Reading side-chain changes in a nanobody against a bacterial SCP domain protein

The target is a bacterial SCP orthologue domain-containing protein.

Target sequence: MTDPLDAWLDGGAAPPRSVIKEAVKESLAALAETAPGHSVEVRVVPYAAIQCIEGPRHTRGTPPNTVECDARTWLGLATGRLNWTDAVRSGTVSASGSRAAEVADHLPLR

Starting nanobody, numbered sequentially along the chain: DVQLVESGGGLVQPGGSLRLSCAASGFSLIFSSLGWFRQAPGKEREFIGAIGRVNDKTYYADSEQGRFTISRDNSKNTLYLQMNSLRPEDTAVYYCAKLLVFDKDLFGPENYEYWGQGTLVTVSS

Predicted starting complex, target first:
Amino acid sequence: MTDPLDAWLDGGAAPPRSVIKEAVKESLAALAETAPGHSVEVRVVPYAAIQCIEGPRHTRGTPPNTVECDARTWLGLATGRLNWTDAVRSGTVSASGSRAAEVADHLPLR
Amino acid sequence: DVQLVESGGGLVQPGGSLRLSCAASGFSLIFSSLGWFRQAPGKEREFIGAIGRVNDKTYYADSEQGRFTISRDNSKNTLYLQMNSLRPEDTAVYYCAKLLVFDKDLFGPENYEYWGQGTLVTVSS
């Protein structure tokens, strides 16, 4: 058997949406295991979001720490196919808040 | 559709070794936590060990520590169980299973959502 994500992440055809959704959910769970906490929210639109990284929760009236991107971008970062700095510079990752970039300290996940 | 297919079971003499495979399809195992269980006739399904989502950290039932090794090959979307120093008491159907996403402990079979059909291991002279 071959990993159903590899062809897609290497520039080929997308796997079924169910494969993508599961991979997003499991990779976000992996991030939360590596960096548990509630200080930064990572949103992989439209599939899932989690909170991670130790520290205070976001409080009303202050800018939240968020990372937002699509599934191909997220899984590219998680597998080491994409560089965080390049993804933020190009706008494929939207990172907001003073602590959002700390997500990069835990990438790649594999 | 998520599928797990175990293979590599068979008849082996006491003291022997076997490597079981669990081929995954319908999901990527790269970020999955997967476990191995076994069930001898008339007994409950028994946890053997599991592999975590990151760093390939492995966890084993206390009774099996040292004889069995879990690994994965992400390029083949396959999980392995290497079993050494096999005993007649290891005779069972062996199952691989995929853990539910989010914060489940690894030891309970109720925490696994997808299961293979099993592969029979018989340890006998």
């Amino acid at each position: 058997m071959t990993d159903p994500l590899d062809a897609w992440l290497d520039g080929g055809a997308a796997p079924p949406r169910s494969v993508i959704k599961e991979a997003v959910k499991e990779s976000l769970a992996a991030l939360a295991e590596t960096a548990p906490g509630h200080s930064v929210e990572v949103r992989v639109v439209p599939y899932a979001a989690i909170q991670c990284i130790e520290g205070p929760r976001h409080t009303r009236g202050t800018p939240p720490n968020t990372v937002e991107c699509d599934a191909r971008t997220w899984l590219g970062l998680a597998t080491g196919r994409l560089n965080w700095t390049d993804a933020v510079r190009s706008g494929t990752v939207s990172a907001s808040g003073s602590r959002a970039a700390e997500v990069a300290d835990h990438l790649p996940l594999r | 559709d998520v599928q797990l297919v175990e293979s590599g079971g068979g008849l082996v003499q006491p003291g022997g070794s076997l490597r079981l495979s669990c081929a995954a399809s319908g999901f990527s195992l790269i970020f999955s936590s997967l476990g191995w269980f076994r069930q001898a006739p008339g007994k409950e399904r028994e946890f053997i060990g599991a592999i975590g989502r990151v760093n390939d950290k492995t966890y084993y039932a206390d009774s099996e520590q040292g004889r069995f090794t879990i690994s994965r090959d992400n390029s083949k979307n396959t999980l392995y169980l290497q079993m050494n120093s096999l005993r007649p008491e290891d005779t069972a159907v062996y199952y691989c299973a995929k853990l539910l996403v989010f914060d489940k402990d690894l030891f309970g079979p109720e925490n696994y959502e997808y299961w293979g059909q099993g592969t029979l291991v018989t340890v006998s002279s």

All structures and binding outcomes here are computed predictions, not measurements.

Step 1 sets Val101Pro, in the binder's CDR3, against the starting design, and predicted binding is stronger. Proline rests against target Lys25 and Glu26, just as valine does. Nearby, target Glu26 gains packing from binder Lys98, loses a hydrogen bond from binder Ser32 and comes close to the like charge of binder Glu113. These mixed shifts offer no clear explanation, though proline may help by stiffening the loop. This variant becomes the incumbent, the best design so far, on which the next change is made.

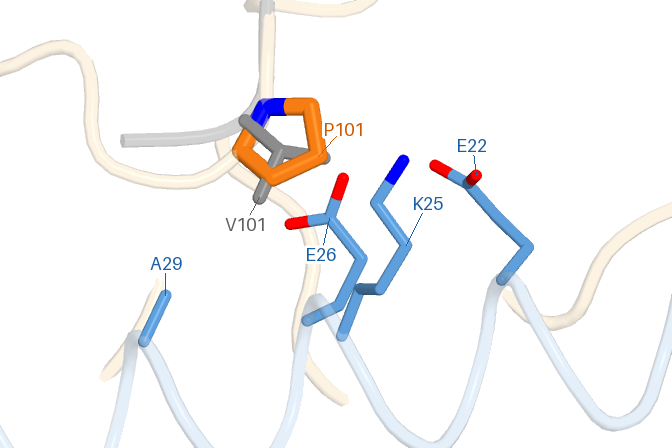
Val101Pro, with the old side chain in gray, the new one in orange, and target Glu22, Lys25, Glu26 and Ala29 in blue. In every panel, a dashed line is a polar contact in that particular model; some don't hold up in repeat predictions, and the text doesn't count them.

In step 2, Ile30Trp with Phe31Met, both in CDR1, is a large predicted loss for binding. In the incumbent, Ile30 touches target Arg110 and makes a backbone hydrogen bond to it, while Phe31 nestles among target Glu26, Ser27, Ala78, Thr79, Leu109 and Arg110. The variant cannot be placed reliably on the target. Either the bulk of tryptophan or the missing phenyl ring could be responsible, and neither change is kept.

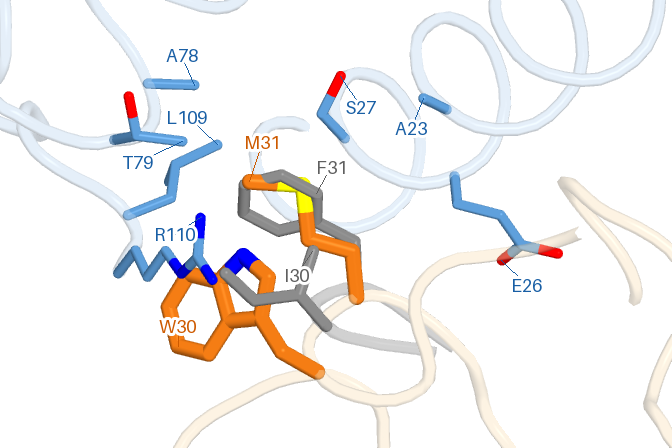
Ile30Trp and Phe31Met near target Glu26, Ser27, Thr79, Leu109 and Arg110.

Given Val54Lys in CDR2, step 3, the model expects diminished binding. Valine lies against target Ala30, whereas the longer lysine reaches target Thr34 instead. In this design, giving up a small nonpolar contact for a charge that finds no salt bridge may be a poor trade. The incumbent keeps Val54.

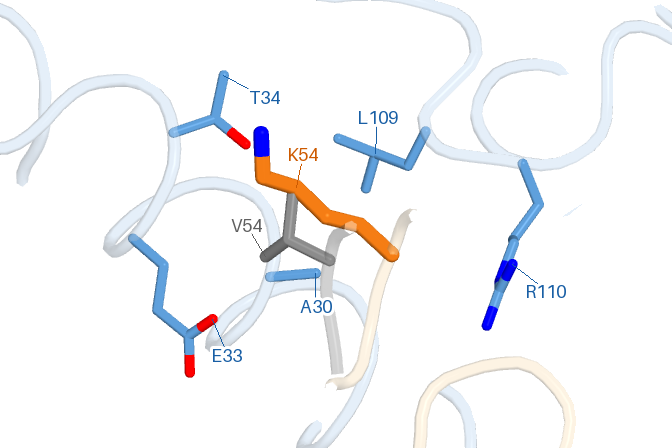
Val54Lys beside target Ala30, Glu33 and Thr34.

Step 4 compares Phe31Tyr with the incumbent, and predicted binding is far weaker. Tyrosine adds only a hydroxyl to the ring, yet no dependable bound arrangement emerges. One inference is that the site around target Ala78, Thr79 and Leu109 has no room for the extra group, or no partner to compensate for burying it. Binder Phe31 stays.

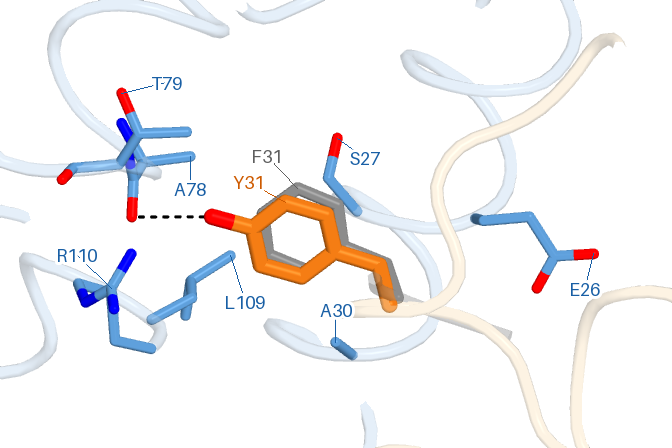
Phe31Tyr among target Glu26, Ser27, Ala78, Thr79 and Leu109.

In step 5, Ile30Arg with Ser33Lys, both in CDR1, is a predicted gain for binding. Binder position 30 exchanges its contacts with target Arg110 for salt bridges to target Asp3 and Asp6. At binder position 33, a serine that only grazes target Glu26 gives way to a lysine paired with target Glu33. The binder's CDR2 gives up some contacts: Arg53 loses a backbone hydrogen bond and Asp56 a salt bridge, both with target Arg110, and Val54 eases away from target Ala30. The new charge pairs plausibly outweigh these losses, although neither change can be credited alone. Both are carried forward.

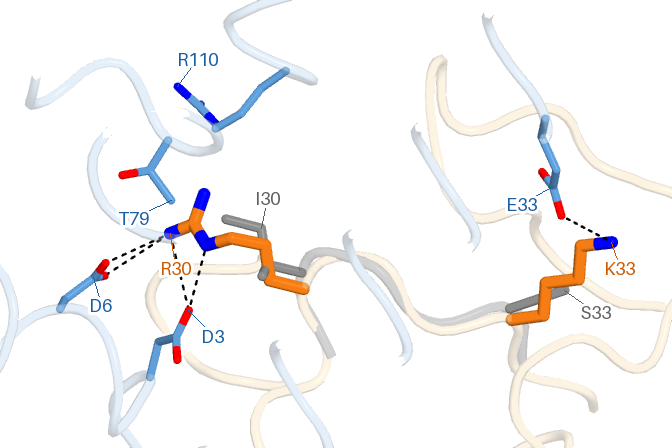
Ile30Arg and Ser33Lys with target Asp3, Asp6, Glu33 and Arg110.

Given Arg53Leu in CDR2 and Lys98Asn in CDR3, step 6, expected binding is greatly diminished. The incumbent's Arg53 forms salt bridges with target Glu26 and Glu33, and its Lys98 with target Glu22 and Glu26. These glutamates line one face of a helix. Neutral replacements cannot supply the matching charge, which may be why the variant has no convincing placement. Both changes are dropped.

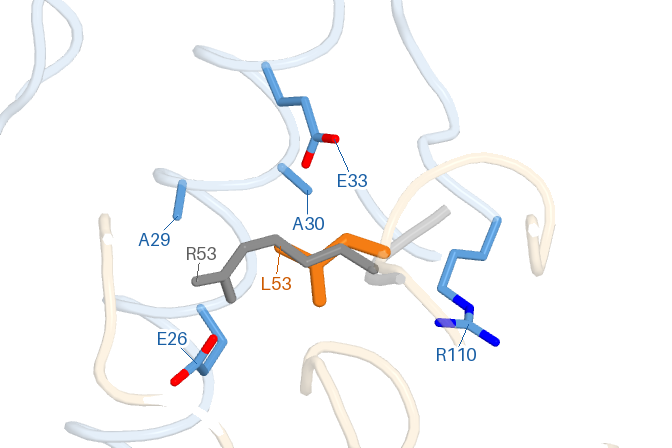
Arg53Leu facing target Glu26, Ala29, Ala30 and Glu33.

Step 7 weighs Leu99Ile, in CDR3, against the incumbent, and predicted binding is about equivalent. Leucine scarcely reaches target Glu26, and isoleucine makes no consistent contact. Binder Lys98 loses its packing against target Glu26, while binder Glu113 moves clear of the like charges on target Glu22 and Glu26. These shifts may cancel or simply matter little. The incumbent retains Leu99.

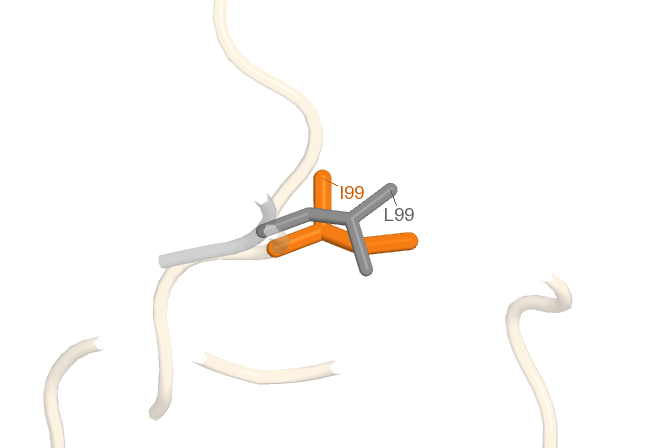
Leu99Ile, with no target residue near enough to be drawn.

In step 8, Phe31Asn in CDR1 with Phe102Leu in CDR3 is a large loss for modelled binding. Before the changes, binder Phe31 occupies its site by target Leu109, and binder Phe102 leans on target Lys25, Ala29 and Ile50. Afterwards the complex is too uncertain to read. Smaller side chains probably cover these surfaces less well than flat aromatic rings, but the cost of Phe102Leu alone is unknown. The incumbent is unchanged.

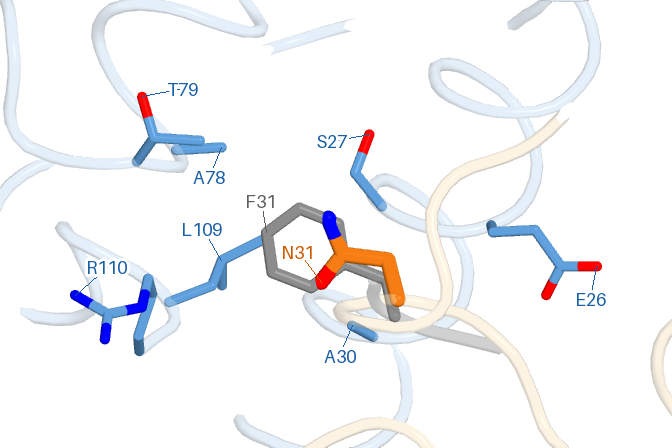
Phe31Asn laid onto the incumbent's pose, with target Glu26, Ala78, Thr79 and Leu109.

Given Phe31Thr and Arg53His, step 9, the model expects sharply diminished binding, and it settles on no reliable pose. Threonine is likely too short to fill the space of the phenyl ring. Histidine, shorter than arginine and mostly uncharged at neutral pH, seems ill suited to spanning target Glu26 and Glu33. The two effects cannot be separated, and neither change is adopted.

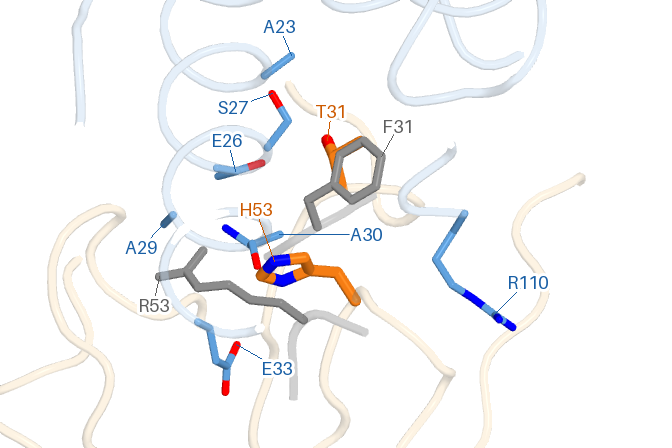
Phe31Thr and Arg53His near target Glu26, Ser27, Ala30 and Glu33.

Step 10 sets Val54Ile against the incumbent, and predicted binding is roughly equivalent. By now valine only brushes target Ala30, Thr34 and Leu109. Isoleucine, one carbon larger, restores packing against target Ala30, but binder Arg53 and Lys98 lose theirs against target Glu33 and Glu26, respectively. A new contact need not bring a net benefit, and Val54 remains.

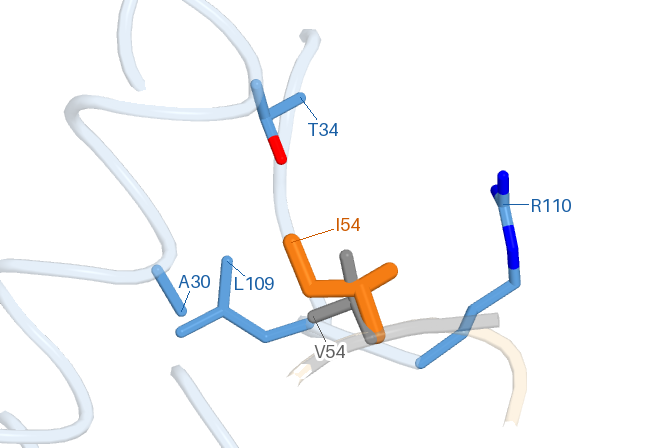
Val54Ile beside target Ala30, Thr34 and Leu109.

In step 11, Arg53Trp with Lys98Glu is a large predicted loss for binding. Both original side chains form salt bridges to the target's acidic helix, and the variant yields no trustworthy complex. Tryptophan offers bulk without charge, while glutamate would bring a negative charge toward target Glu22 and Glu26. As in step 6, lost charge complementarity is a reasonable reading for the pair, which is discarded.

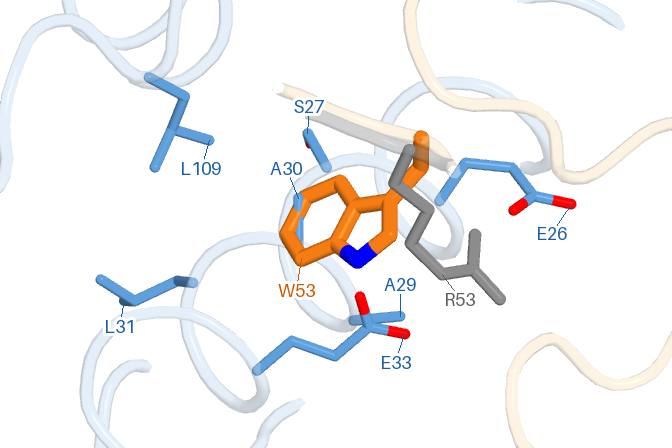
Arg53Trp laid onto the incumbent's pose, with target Glu26, Ala29, Ala30 and Glu33.

Given Val54Lys in CDR2 and Leu100Pro in CDR3, step 12, expected binding is improved. The lysine only skims target Thr34, and the proline, like the leucine before it, hardly meets target Glu26. Elsewhere, binder Arg30 gains packing against target Arg110, and binder Lys98 loses packing against target Glu26. The contacts do not readily explain the gain. Proline may further brace CDR3, and lysine may cost less than in step 3 because valine has already drawn away from target Ala30. Both changes enter the incumbent, with the credit unresolved.

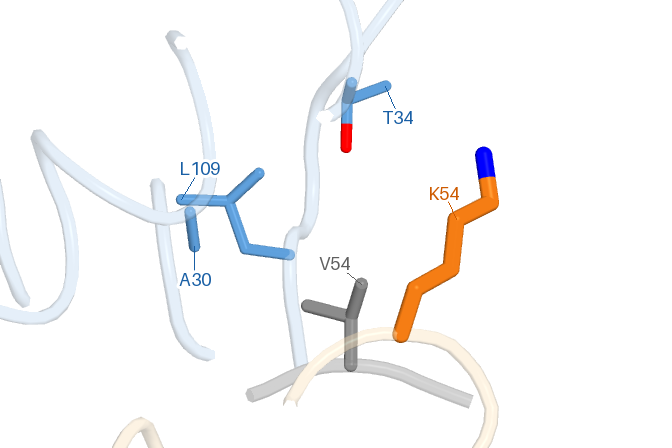
Val54Lys with target Ala30, Thr34 and Leu109.

Step 13 compares Lys54Ile with the new incumbent, and computed binding is about equivalent. Isoleucine again settles against target Ala30, while binder Arg30 and Phe31 both lose packing against target Arg110. The lysine's charge therefore seems dispensable, which hints, without proving it, that Leu100Pro drives the gain in step 12. Lys54 is retained.

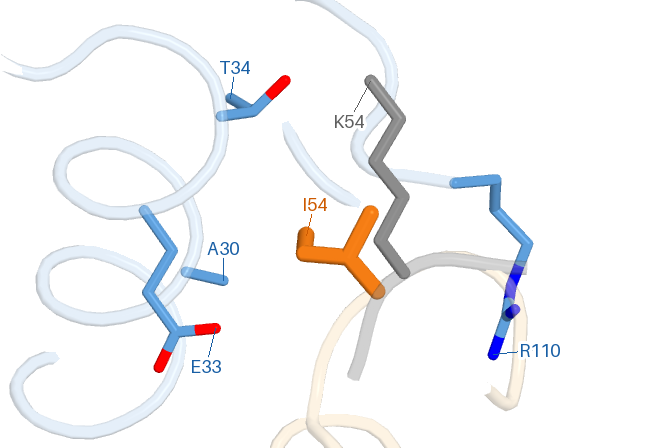
Lys54Ile near target Ala30, Glu33, Thr34 and Arg110.

In step 14, Ser28Ala with Phe31His, both in CDR1, is a large loss for predicted binding. Alanine still touches target Pro4 and Leu5 but lacks the hydroxyl for serine's hydrogen bond to target Asp3. Histidine keeps contact with target Glu26 and Leu109 but no longer packs against target Ser27, Ala78, Thr79 or Arg110. Binder Arg30 also withdraws from target Thr79, Arg81 and Arg110. The missing hydrogen bond and the smaller, more polar ring may both loosen the loop's hold. Neither change is kept.

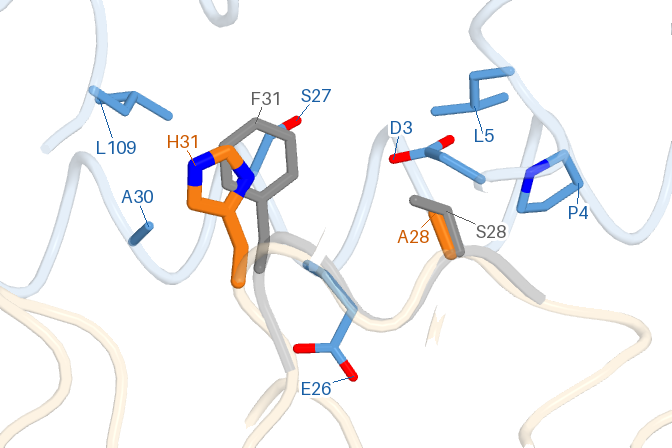
Ser28Ala and Phe31His with target Asp3, Pro4, Leu5, Glu26 and Leu109.

Given Ser28Asn and Arg53Met, step 15, the model expects much diminished binding and cannot position the variant with confidence. Methionine mimics the nonpolar stem of arginine but cannot form its salt bridges to target Glu26 and Glu33. Asparagine might also fit poorly where serine meets target Asp3, so the cause remains open. The incumbent stands.

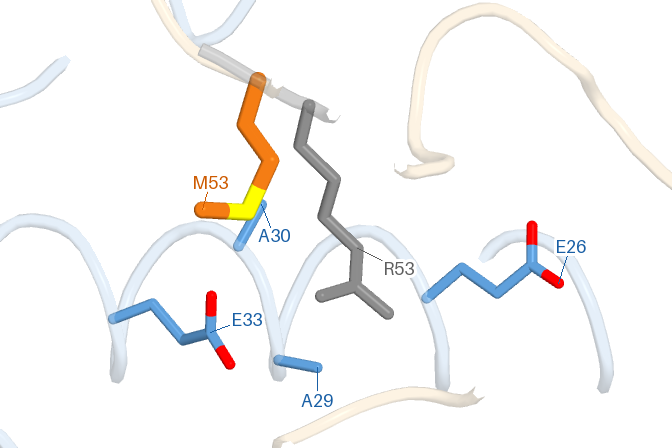
Arg53Met facing target Glu26, Ala29, Ala30 and Glu33.

Step 16 weighs Lys33Leu in CDR1 and Leu99Val in CDR3 against the incumbent, and predicted binding is far weaker. Binder position 33 loses its salt bridge to target Glu33, and binder Arg53 stops packing against that same glutamate. Both new side chains merely graze target Glu26, and a new contact between binder Lys54 and target Leu109 does not compensate. Since binder position 99 is peripheral and tolerates isoleucine, the lost salt bridge is the likelier cause, though it is not tested alone. Both changes are dropped.

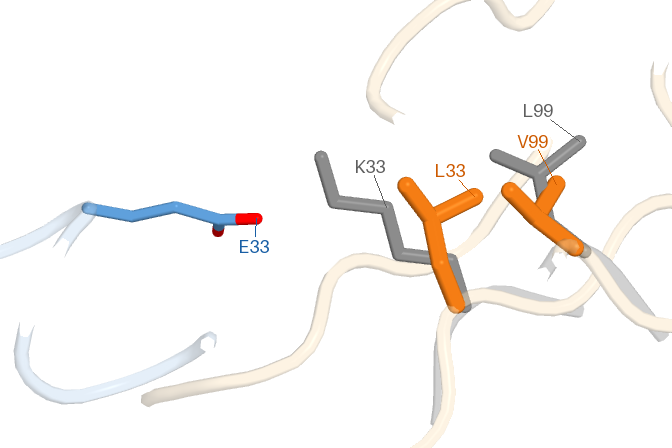
Lys33Leu and Leu99Val with target Glu33.

The best design overall is the incumbent from step 12, carrying Ile30Arg, Ser33Lys, Val54Lys, Leu100Pro and Val101Pro. It is predicted to bind far better than the starting nanobody, and its interface is modelled with confidence.

Final sequence: DVQLVESGGGLVQPGGSLRLSCAASGFSLRFSKLGWFRQAPGKEREFIGAIGRKNDKTYYADSEQGRFTISRDNSKNTLYLQMNSLRPEDTAVYYCAKLPPFDKDLFGPENYEYWGQGTLVTVSS

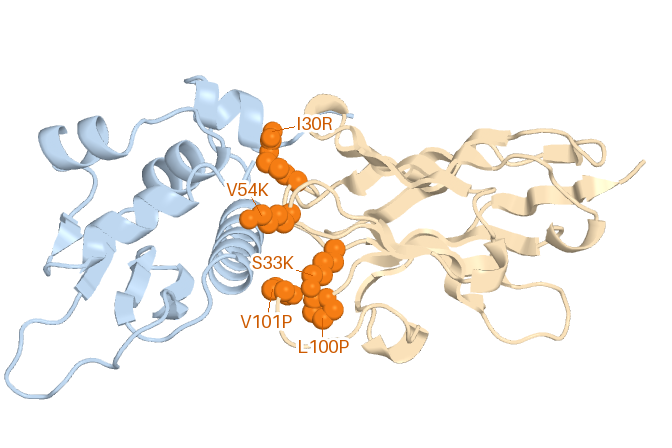
The whole final complex, with the target in pale blue, the binder in pale orange and the side chains that differ from the start as orange spheres.

The predictions favor a binder that meets this target's acidic residues with long, positively charged side chains. Binder Arg30 pairs with target Asp3 and Asp6, while binder Lys33, Arg53 and Lys98 cover the helical stripe of target Glu22, Glu26 and Glu33. The evidence for these positions comes from paired changes, so the pattern is firmer than any individual contribution.

They also favor phenylalanine at binder position 31, where even tyrosine fares badly. Binder Ser28 supplies a small hydrogen-bonding side chain by target Asp3, and binder Phe102 a ring against target Ala29 and Ile50, though neither is varied alone. Proline suits binder position 101 and probably 100, while positions 54 and 99 accept some variation in the later designs. What the predictions advise against is replacing the binder's Phe31, or neutralizing or reversing the positive charges that face the target's acidic helix.